# Mutating a nanobody against a PEP-utilising enzyme mobile domain

## Sequences and site

Target, a PEP-utilising enzyme mobile domain-containing protein from the Patescibacteria group: MQFKGISACPGKASGLVCIINHTDQFAHCTEENIVLLNQVKPNAALAKKVKAILAVHGGVTSHAAIVARENNKPAIVGLSEEILWKIKNGDMVEVDAEKGIVRKID

Starting binder, a 113-residue nanobody (VHH): DVQLQASGGGSVQAGGSLRLSCVASQNLTDGNDTGWYRQVPGSQRERVALIYRKLKIYAGSVEGRFTISRDNAKNSIYLQMNNLKPEDSAVYYCRAYIGRSYWGQGTQVTVSS

Backbone model:
């Protein structure tokens, strides 16, 4: 199962998904995580901590895309809300940010 | 490796103007987002202005006073700073994204009352 978005910053990463719906949830993510932002603006501290940044909606000039590029963090933006229904916290994903592909690992 | 050289800082009185320049060691294109950032000792670096193609984004505190521009033929990024205030005092850094982000070493801006 894979999802397509817009490449915001290239790189590859694999890790456990951490879904963020509110900024007070940033502490829930660790260095083992790939963060999935549901219309929440990341900060530099979160970007430096996680392995990759995924964002629902947005384009190459969105706040998530800009923060990712500022920190050289692999990132995909413009993901469909569908990903929020098909991926849960703790799911393992493989991110190819250059191709804009997120793949769920079973 | 890309190098960025920032210049044009200095001391001015409040209400004054300065123009910052940043020269990249490699070619710039419209697809390379570039910007100016500033940092006061003890604080995190903050975005001041960003330019990507025709899009310009400014921090609210500088909107209407600062103008970012880019001259790709000169591999240069500029920040025109008008109506300067003491709170604009900081070290200003340029950044260019060329496959990854590269940062300049900074230029000091000091605005006195």
């Amino acid at each position: 199962m894979q999802f397509k978005g817009i490449s915001a910053c290239p790189g590859k990463a694999s890790g456990l998904v951490c879904i963020i719906n509110h900024t007070d949830q940033f502490a829930h993510c660790t260095e083992e995580n790939i963060v999935l932002l549901n219309q929440v603006k990341p900060n530099a501290a979160l970007a430096k901590k996680v392995k990759a940044i995924l964002a629902v909606h947005g384009g190459v000039t969105s706040h998530a895309a800009i923060v990712a590029r500022e920190n050289n963090k692999p990132a995909i933006v413009g993901l469909s809300e569908e990903i929020l229904w098909k991926i849960k916290n703790g799911d393992m994903v493989e991110v190819d940010a250059e191709k804009g592909i997120v793949r769920k690992i079973d | 490796d890309v190098q960025l050289q920032a210049s044009g800082g200095g001391s001015v009185q409040a209400g004054g103007s300065l123009r910052l320049s940043c020269v990249a060691s490699q070619n710039l294109t419209d697809g390379n987002d570039t910007g100016w950032y500033r940092q006061v000792p003890g604080s995190q670096r903050e975005r001041v202005a960003l330019i990507y193609r025709k899009l310009k984004i400014y921090a609210g505190s500088v909107e209407g006073r600062f103008t970012i521009s880019r001259d790709n033929a000169k591999n240069s990024i500029y920040l025109q700073m008008n109506n300067l205030k003491p709170e604009d005092s900081a070290v200003y850094y340029c950044r260019a994204y060329i496959g990854r982000s590269y940062w300049g070493q900074g230029t000091q801006v000091t605005v006195s009352s």

The site comprised a helical stretch of the target (His63, Ile66, Val67, Arg69 and Glu70), the loop residues Pro10, Val60, Thr61 and Asn72, and Cys9 on a strand. Nanobody numbering was sequential along the chain. All structures and binding outcomes were computed predictions, and none was measured experimentally.

In the starting model, binder Asp33 in CDR1 formed a salt bridge with target Arg69. Target Glu70 received a hydrogen bond from binder Tyr37 and a salt bridge from binder Arg47, both framework residues, and lay against binder Arg95. In CDR2, binder Leu50 met target Ile66, binder Tyr52 covered target Val60 and Thr61, and binder Leu55 touched Thr61. In CDR3, binder Tyr97 rested against target Cys9 and Arg69, while binder Ser101 hydrogen-bonded to the Arg69 backbone and, through its own backbone, to target Asn72.

Every mutation was in the nanobody. Each mutant was built from, and compared with, the working design, meaning the best sequence up to that point.

## The loops facing target Pro10, Thr61 and Arg69

The combination of p.Gly31Asp, p.Leu55Met and p.Tyr97Trp strengthened predicted binding. Binder position 31, in CDR1, had no stable contact with the target before or after, and Met55 took over the contact that leucine had made with target Thr61. The larger ring of binder Trp97 stayed against target Arg69 but exchanged Cys9 for Pro10. Aromatic faces commonly associate with arginine and proline, although no single mutation could be credited here. All three entered the working design.

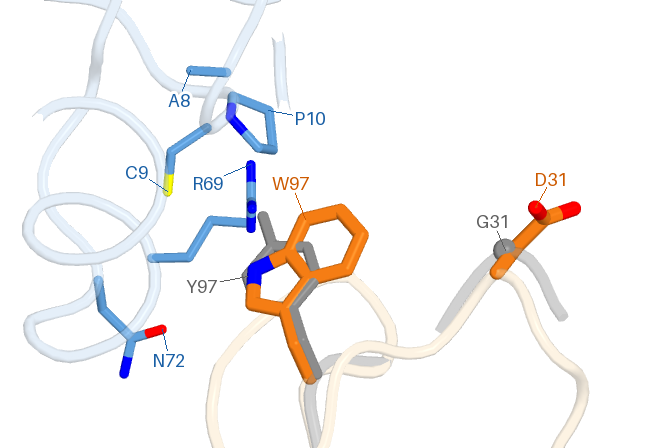
Close-up of p.Tyr97Trp and p.Gly31Asp with target Cys9, Pro10 and Arg69, showing old side chains in gray, new ones in orange and target residues in blue. Throughout, dashed lines are the polar contacts of just the one model drawn; the description keeps to bonds found in a majority of the models.

The mutation p.Gly99Asp likely disfavored complex formation, and by a large margin. Binder Gly99, in CDR3, had only grazed target Pro10, yet the mutant could not be placed reliably on the target. So light a contact did not explain the loss. Glycine permits backbone angles that other residues resist, and the loop may have depended on that freedom.

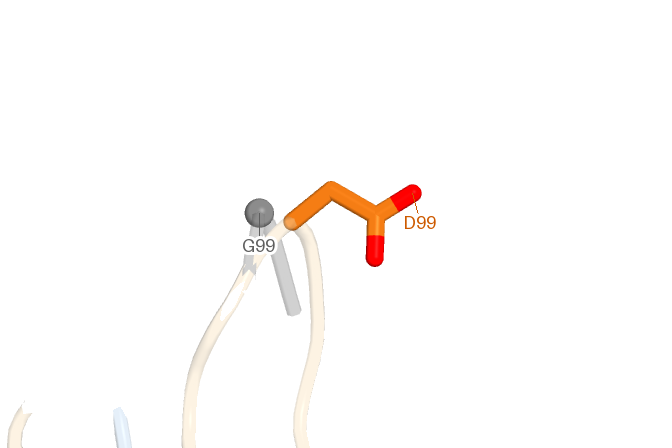
Close-up of p.Gly99Asp overlaid on the earlier pose, with no target residue near enough to draw.

With p.Met55Lys, engagement with the target likely faded. Binder Met55 had lain against target Thr61, whereas lysine found no lasting partner and the nanobody shifted position. The two side chains are similar in length, but lysine ends in a charge that prefers water, which probably made it a poor cover for the threonine methyl group. Methionine was retained.

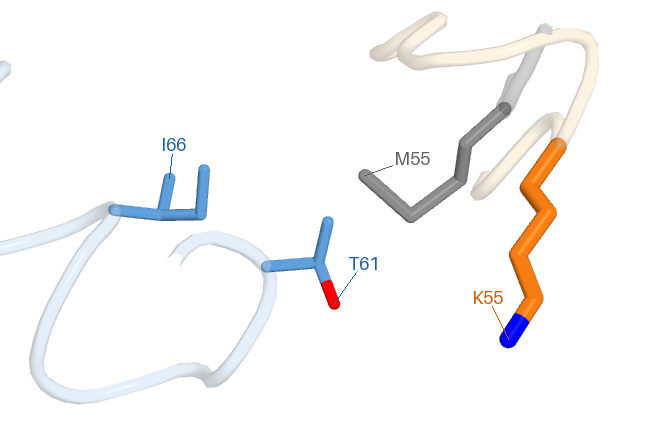
Close-up of p.Met55Lys with target Thr61 and Ile66.

The predicted consequence of p.Asp33Tyr, p.Tyr52Gln and p.Arg100Ser was greatly weakened binding, and no dependable arrangement of the complex emerged. The mutant gave up the acid that paired with target Arg69, the ring over target Val60 and Thr61, and a faint CDR3 contact with target Asn72. The first two seemed the more serious losses, but their shares could not be separated.

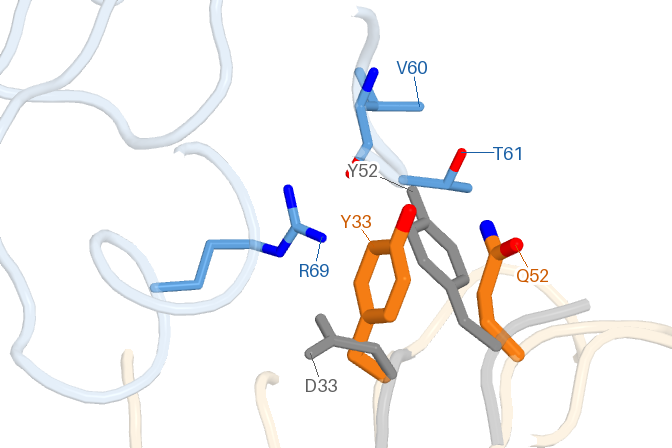
Close-up of p.Asp33Tyr and p.Tyr52Gln overlaid on the earlier pose, with target Val60, Thr61 and Arg69.

## Around target Arg69 and Cys9

The single mutation p.Trp97Phe likely favored complex formation. Binder Trp97 had contacted target Pro10 and Arg69, while phenylalanine kept Arg69 and returned to Cys9, as the original tyrosine had done. A compact, nonpolar ring may have fitted more easily between the cysteine and the arginine side chain in this background. Phe97 was carried forward.

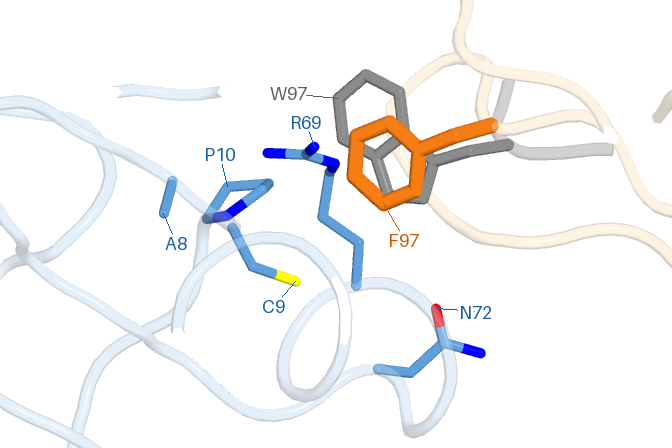
Close-up of p.Trp97Phe with target Cys9, Pro10 and Arg69.

Engagement of the p.Asp33Val mutant with the target likely fell sharply. Binder Asp33 had both lain against target Arg69 and paired with its charge. Valine is of comparable size but offers neither charge nor hydrogen bonds, and the mutant had no well-defined position on the target. Because this mutation was made alone, it pointed to the salt bridge as an anchor of the modelled interface.

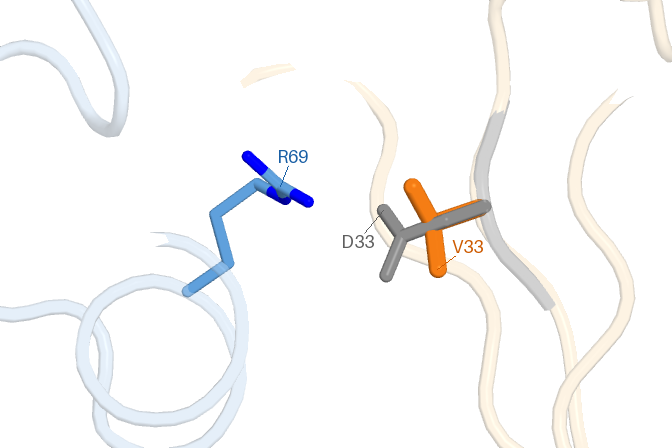
Close-up of p.Asp33Val overlaid on the earlier pose, with target Arg69.

The consequence of p.Phe97Val was a large loss of predicted binding. The binder's ring had spanned target Cys9 and Arg69, and with valine in its place the complex could not be modelled with confidence. Nonpolar character alone was apparently insufficient, since a short, branched side chain lacks both the reach and the flat face of an aromatic residue.

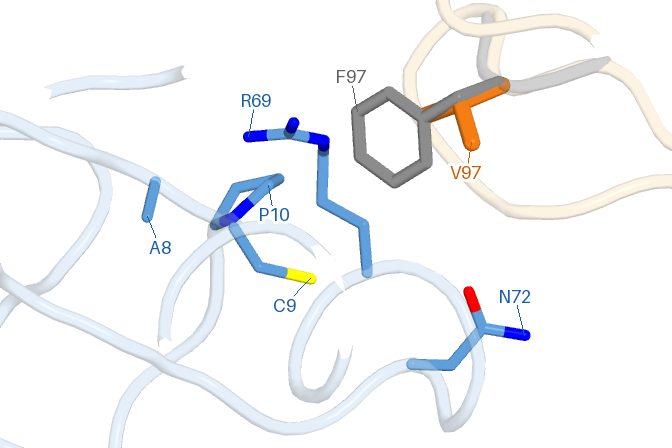
Close-up of p.Phe97Val overlaid on the earlier pose, with target Cys9, Pro10 and Arg69.

Together, p.Leu50Pro, p.Tyr52Ile and p.Ser101Arg likely disfavored complex formation strongly, leaving the binding geometry unresolved. Binder Leu50 had by then only brushed target Ile66, but proline could have distorted the backbone leading into CDR2. Isoleucine removed the ring over target Val60 and Thr61. Arginine replaced the small serine that had hydrogen-bonded to target Arg69 and Asn72, adding bulk and a positive charge near Arg69. Any of these could have contributed.

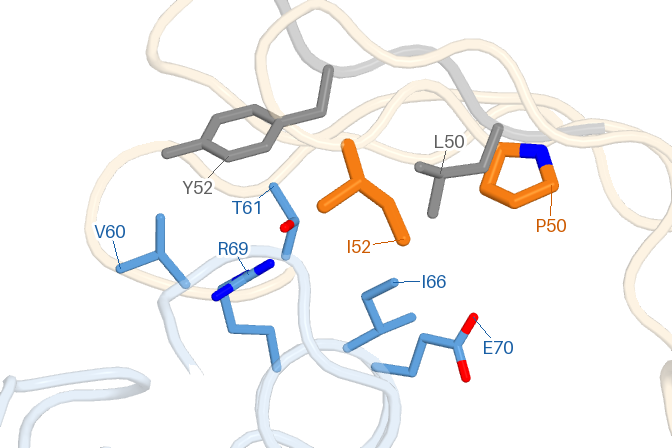
Close-up of p.Tyr52Ile and p.Leu50Pro overlaid on the earlier pose, with target Val60, Thr61 and Ile66.

With p.Phe97Glu, engagement with the target likely faded markedly. An acid might in principle have paired with target Arg69, but no credible complex was obtained. Binder Asp33 already supplied a countercharge, and glutamate could not reproduce the nonpolar surface that Phe97 had presented to target Cys9 and Arg69. The position seemed to call for a ring more than for an opposite charge.

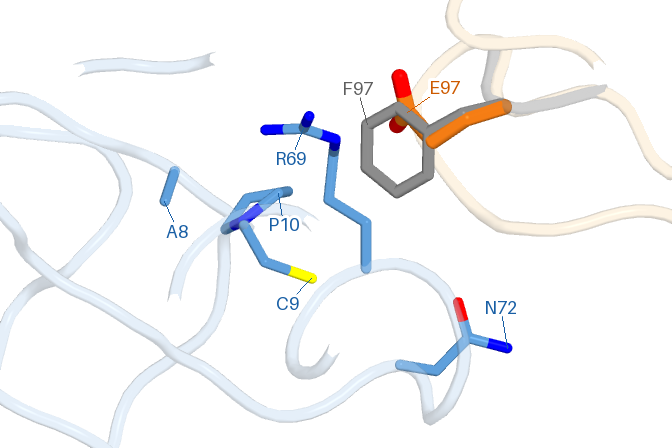
Close-up of p.Phe97Glu overlaid on the earlier pose, with target Cys9, Pro10 and Arg69.

## CDR2 and the target loop at Val60 and Thr61

The consequence of p.Tyr52Phe was stronger predicted binding. Binder position 52 covered target Val60 and Thr61 both before and after, so the contacts alone did not account for the gain. The tyrosine hydroxyl had shown no hydrogen bond to the target, and removing it may have spared the cost of holding a polar group near a largely nonpolar patch. Phe52 joined the working design.

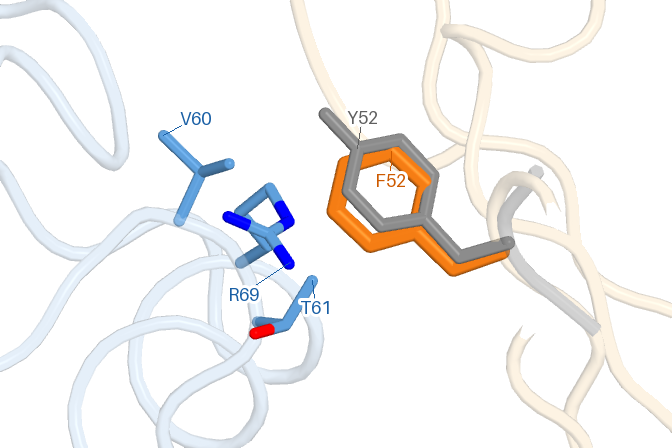
Close-up of p.Tyr52Phe with target Val60, Thr61 and Arg69.

The mutation p.Met55Ala likely disfavored complex formation to a large degree. Binder position 55 lost target Thr61 and made only a glancing contact with target Glu82, outside the original site, which suggested that the nanobody had moved. Alanine was probably too short to reach the threonine. Taken with the lysine mutant, this implied a need for both length and nonpolar character.

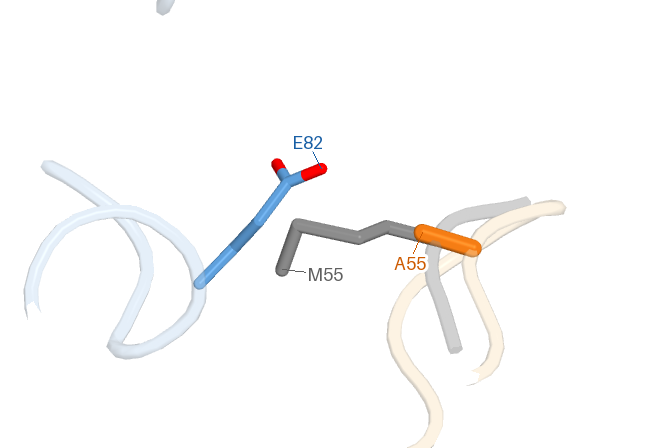
Close-up of p.Met55Ala with target Glu82, the previous binder being overlaid on the new pose.

Engagement of the p.Arg53Glu mutant with the target likely dropped steeply, and its placement was uncertain. Binder Arg53 had made only marginal contact with target Val60, which did not explain so large an effect. Reversing the charge may have disturbed CDR2 or the local electrostatics.

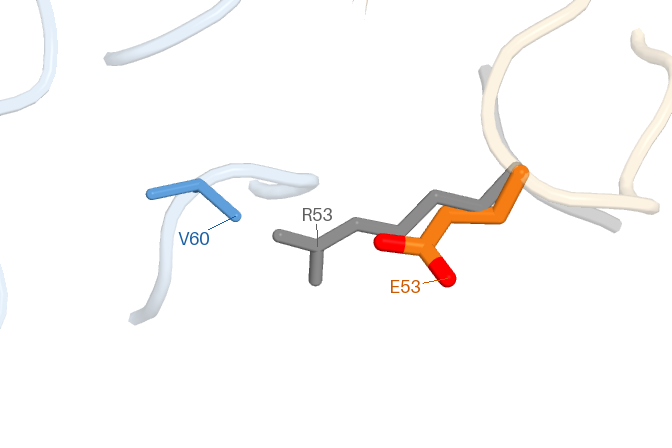
Close-up of p.Arg53Glu overlaid on the earlier pose, with target Val60.

## CDR1, CDR3 and the target helix

The combination of p.Asn32Gly, p.Thr34Gln and p.Phe97Trp strengthened predicted binding. Binder Gly32 came into light contact with target Arg69, which asparagine had not steadily reached, while position 34 still had no stable target partner. Binder Trp97 now covered target Cys9, Pro10 and Arg69 together. Elsewhere, binder Arg47 and Leu50 settled against target Ile66, and binder framework residue Trp103 met target Glu70. Binder Asp33 lay less closely along Arg69 but kept its salt bridge.

Tryptophan had earlier been predicted to bind less well than phenylalanine, so its value appeared to depend on its surroundings, perhaps on a CDR1 adjustment that let the nanobody seat differently. All three mutations were carried forward.

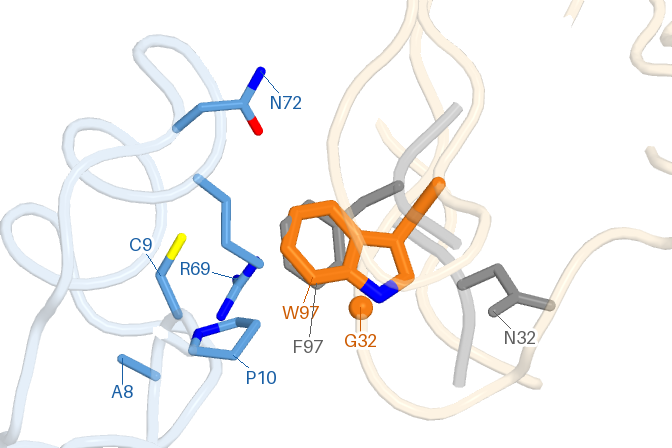
Close-up of p.Phe97Trp and p.Asn32Gly with target Cys9, Pro10 and Arg69.

Jointly, p.Asp33Asn, p.Arg95Tyr and p.Gly99Asp likely disfavored complex formation heavily, and the modelled complex was unreliable. The mutant lacked the charge that paired with target Arg69, the arginine beside target Glu70 and the glycine near target Pro10. Since p.Gly99Asp had caused a large predicted loss by itself, little could be concluded about the other two.

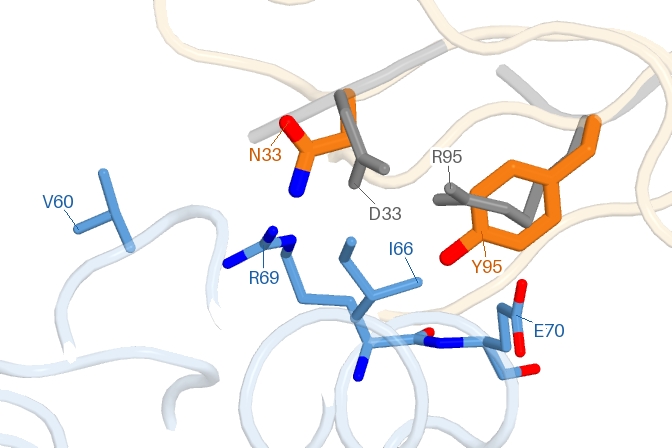
Close-up of p.Asp33Asn and p.Arg95Tyr overlaid on the earlier pose, with target Arg69 and Glu70.

With p.Gly32Asn, p.Asp33Asn and p.Met55Leu, engagement with the target likely weakened severely, and no trustworthy placement was found. Binder Asn32 and Leu55 were both starting residues, and leucine had been able to contact target Thr61. Suspicion therefore fell on Asn33, which keeps the shape of aspartate but cannot form a salt bridge with target Arg69. That reading agreed with the valine mutant, although the mutation was not isolated.

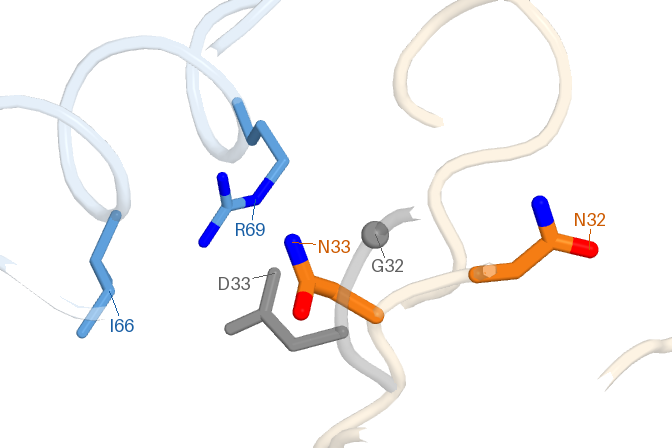
Close-up of p.Asp33Asn and p.Gly32Asn overlaid on the earlier pose, with target Ile66 and Arg69.

The predicted consequence of p.Gln34Thr, p.Phe52Tyr and p.Trp97Tyr, all returns to starting residues, was much weaker binding with no well-defined complex. Binder Gln34 had no stable target contact to lose. The other two mutations placed hydroxyl-bearing rings at the positions that had covered target Val60 and Thr61, and target Cys9, Pro10 and Arg69. Both tyrosines had made contacts in the starting model, so the size of the loss suggested that these positions depended on their neighbors.

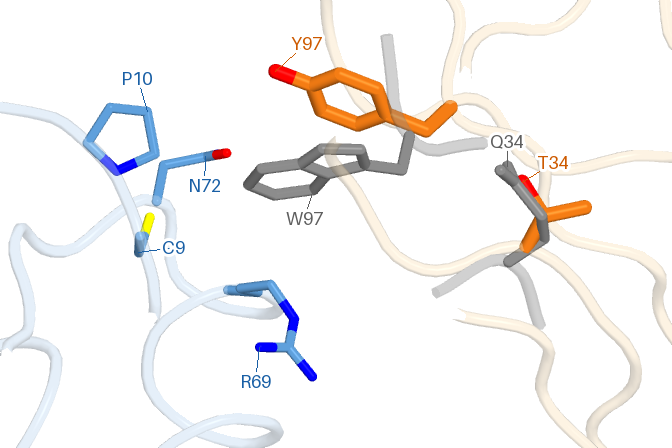
Close-up of p.Trp97Tyr and p.Gln34Thr with target Cys9, Pro10 and Arg69.

The mutation p.Gly99Leu likely disfavored complex formation substantially. Leucine might have enlarged the binder's slight contact with target Pro10, but the mutant could not be positioned with any certainty. An acidic and a nonpolar replacement had now fared alike, which suggested that the backbone freedom or small size of glycine mattered more than side-chain polarity.

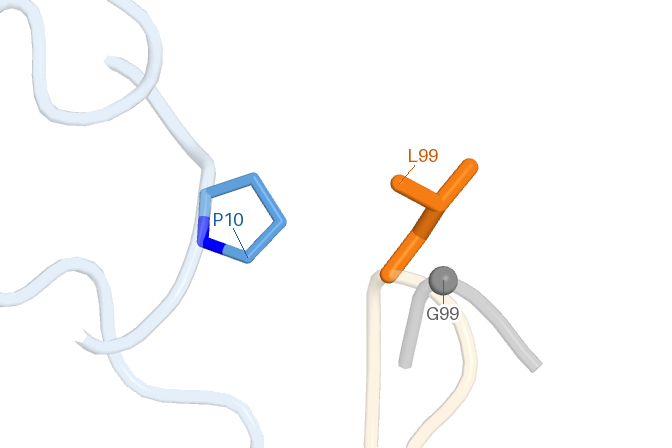
Close-up of p.Gly99Leu overlaid on the earlier pose, with target Pro10.

Engagement of the p.Gly32Val mutant with the target likely faded greatly, and its binding mode was left unclear. Binder Gly32 had only skimmed target Arg69, but it immediately preceded Asp33. A branched side chain may have crowded the arginine or stiffened CDR1 beside the salt bridge. Asparagine had been accommodated here in earlier designs, so glycine was not a requirement in every background.

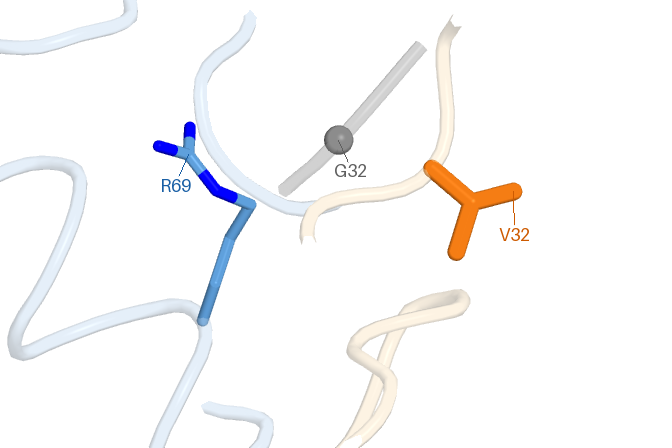
Close-up of p.Gly32Val overlaid on the earlier pose, with target Arg69.

The consequence of p.Arg95Phe was far weaker predicted binding. Binder Arg95 had lain against target Glu70, and the mutant gave no convincing complex. Although no salt bridge had been modelled for this pair, a flexible, positive side chain probably suited the glutamate better than a rigid, nonpolar ring.

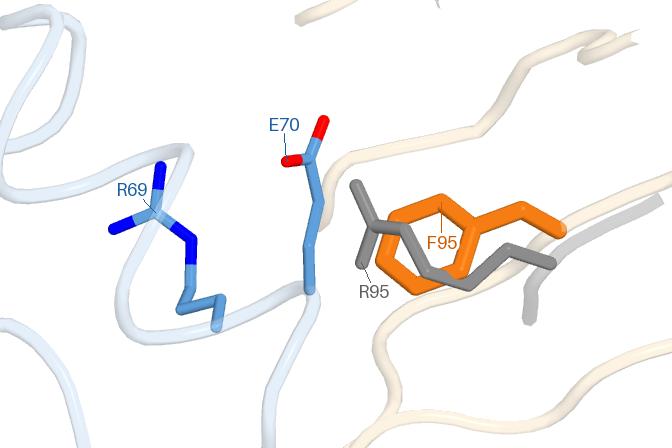
Close-up of p.Arg95Phe with target Arg69 and Glu70.

## The complete interface

The best design overall carried p.Gly31Asp, p.Asn32Gly, p.Thr34Gln, p.Tyr52Phe, p.Leu55Met and p.Tyr97Trp. It was predicted to bind far better than the starting nanobody, and its interface was modelled with confidence.

Final sequence: DVQLQASGGGSVQAGGSLRLSCVASQNLTDDGDQGWYRQVPGSQRERVALIFRKMKIYAGSVEGRFTISRDNAKNSIYLQMNNLKPEDSAVYYCRAWIGRSYWGQGTQVTVSS

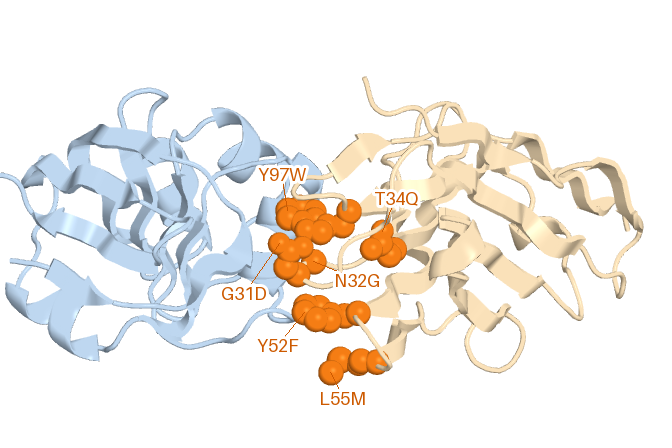
The whole final complex, with the target in pale blue, the binder in pale orange and side chains that differ from the start as orange spheres.

The predictions favored a binder that surrounded target Arg69 with an aspartate at position 33, an aromatic ring at 97 and backbone-directed hydrogen bonding from Ser101. Phenylalanine or tryptophan could supply the ring, depending on the background, and tryptophan extended over target Cys9 and Pro10 in the final design. Target Glu70 was served by binder Tyr37, Arg47, Arg95 and Trp103, of which only Arg95 was varied. The favored partners for target Val60 and Thr61 were phenylalanine at binder position 52 and a long, nonpolar side chain at 55. Binder Leu50 and Arg47 covered target Ile66, and binder Arg100 rested against target Asn72.

The predictions argued against removing the binder's charge at 33, placing a small or acidic residue at 97, shortening or charging 55, and putting an aromatic ring at 95. They also favored keeping Gly99, Arg53 and, in the final background, Gly32, all of which hardly contacted the target yet were costly to replace.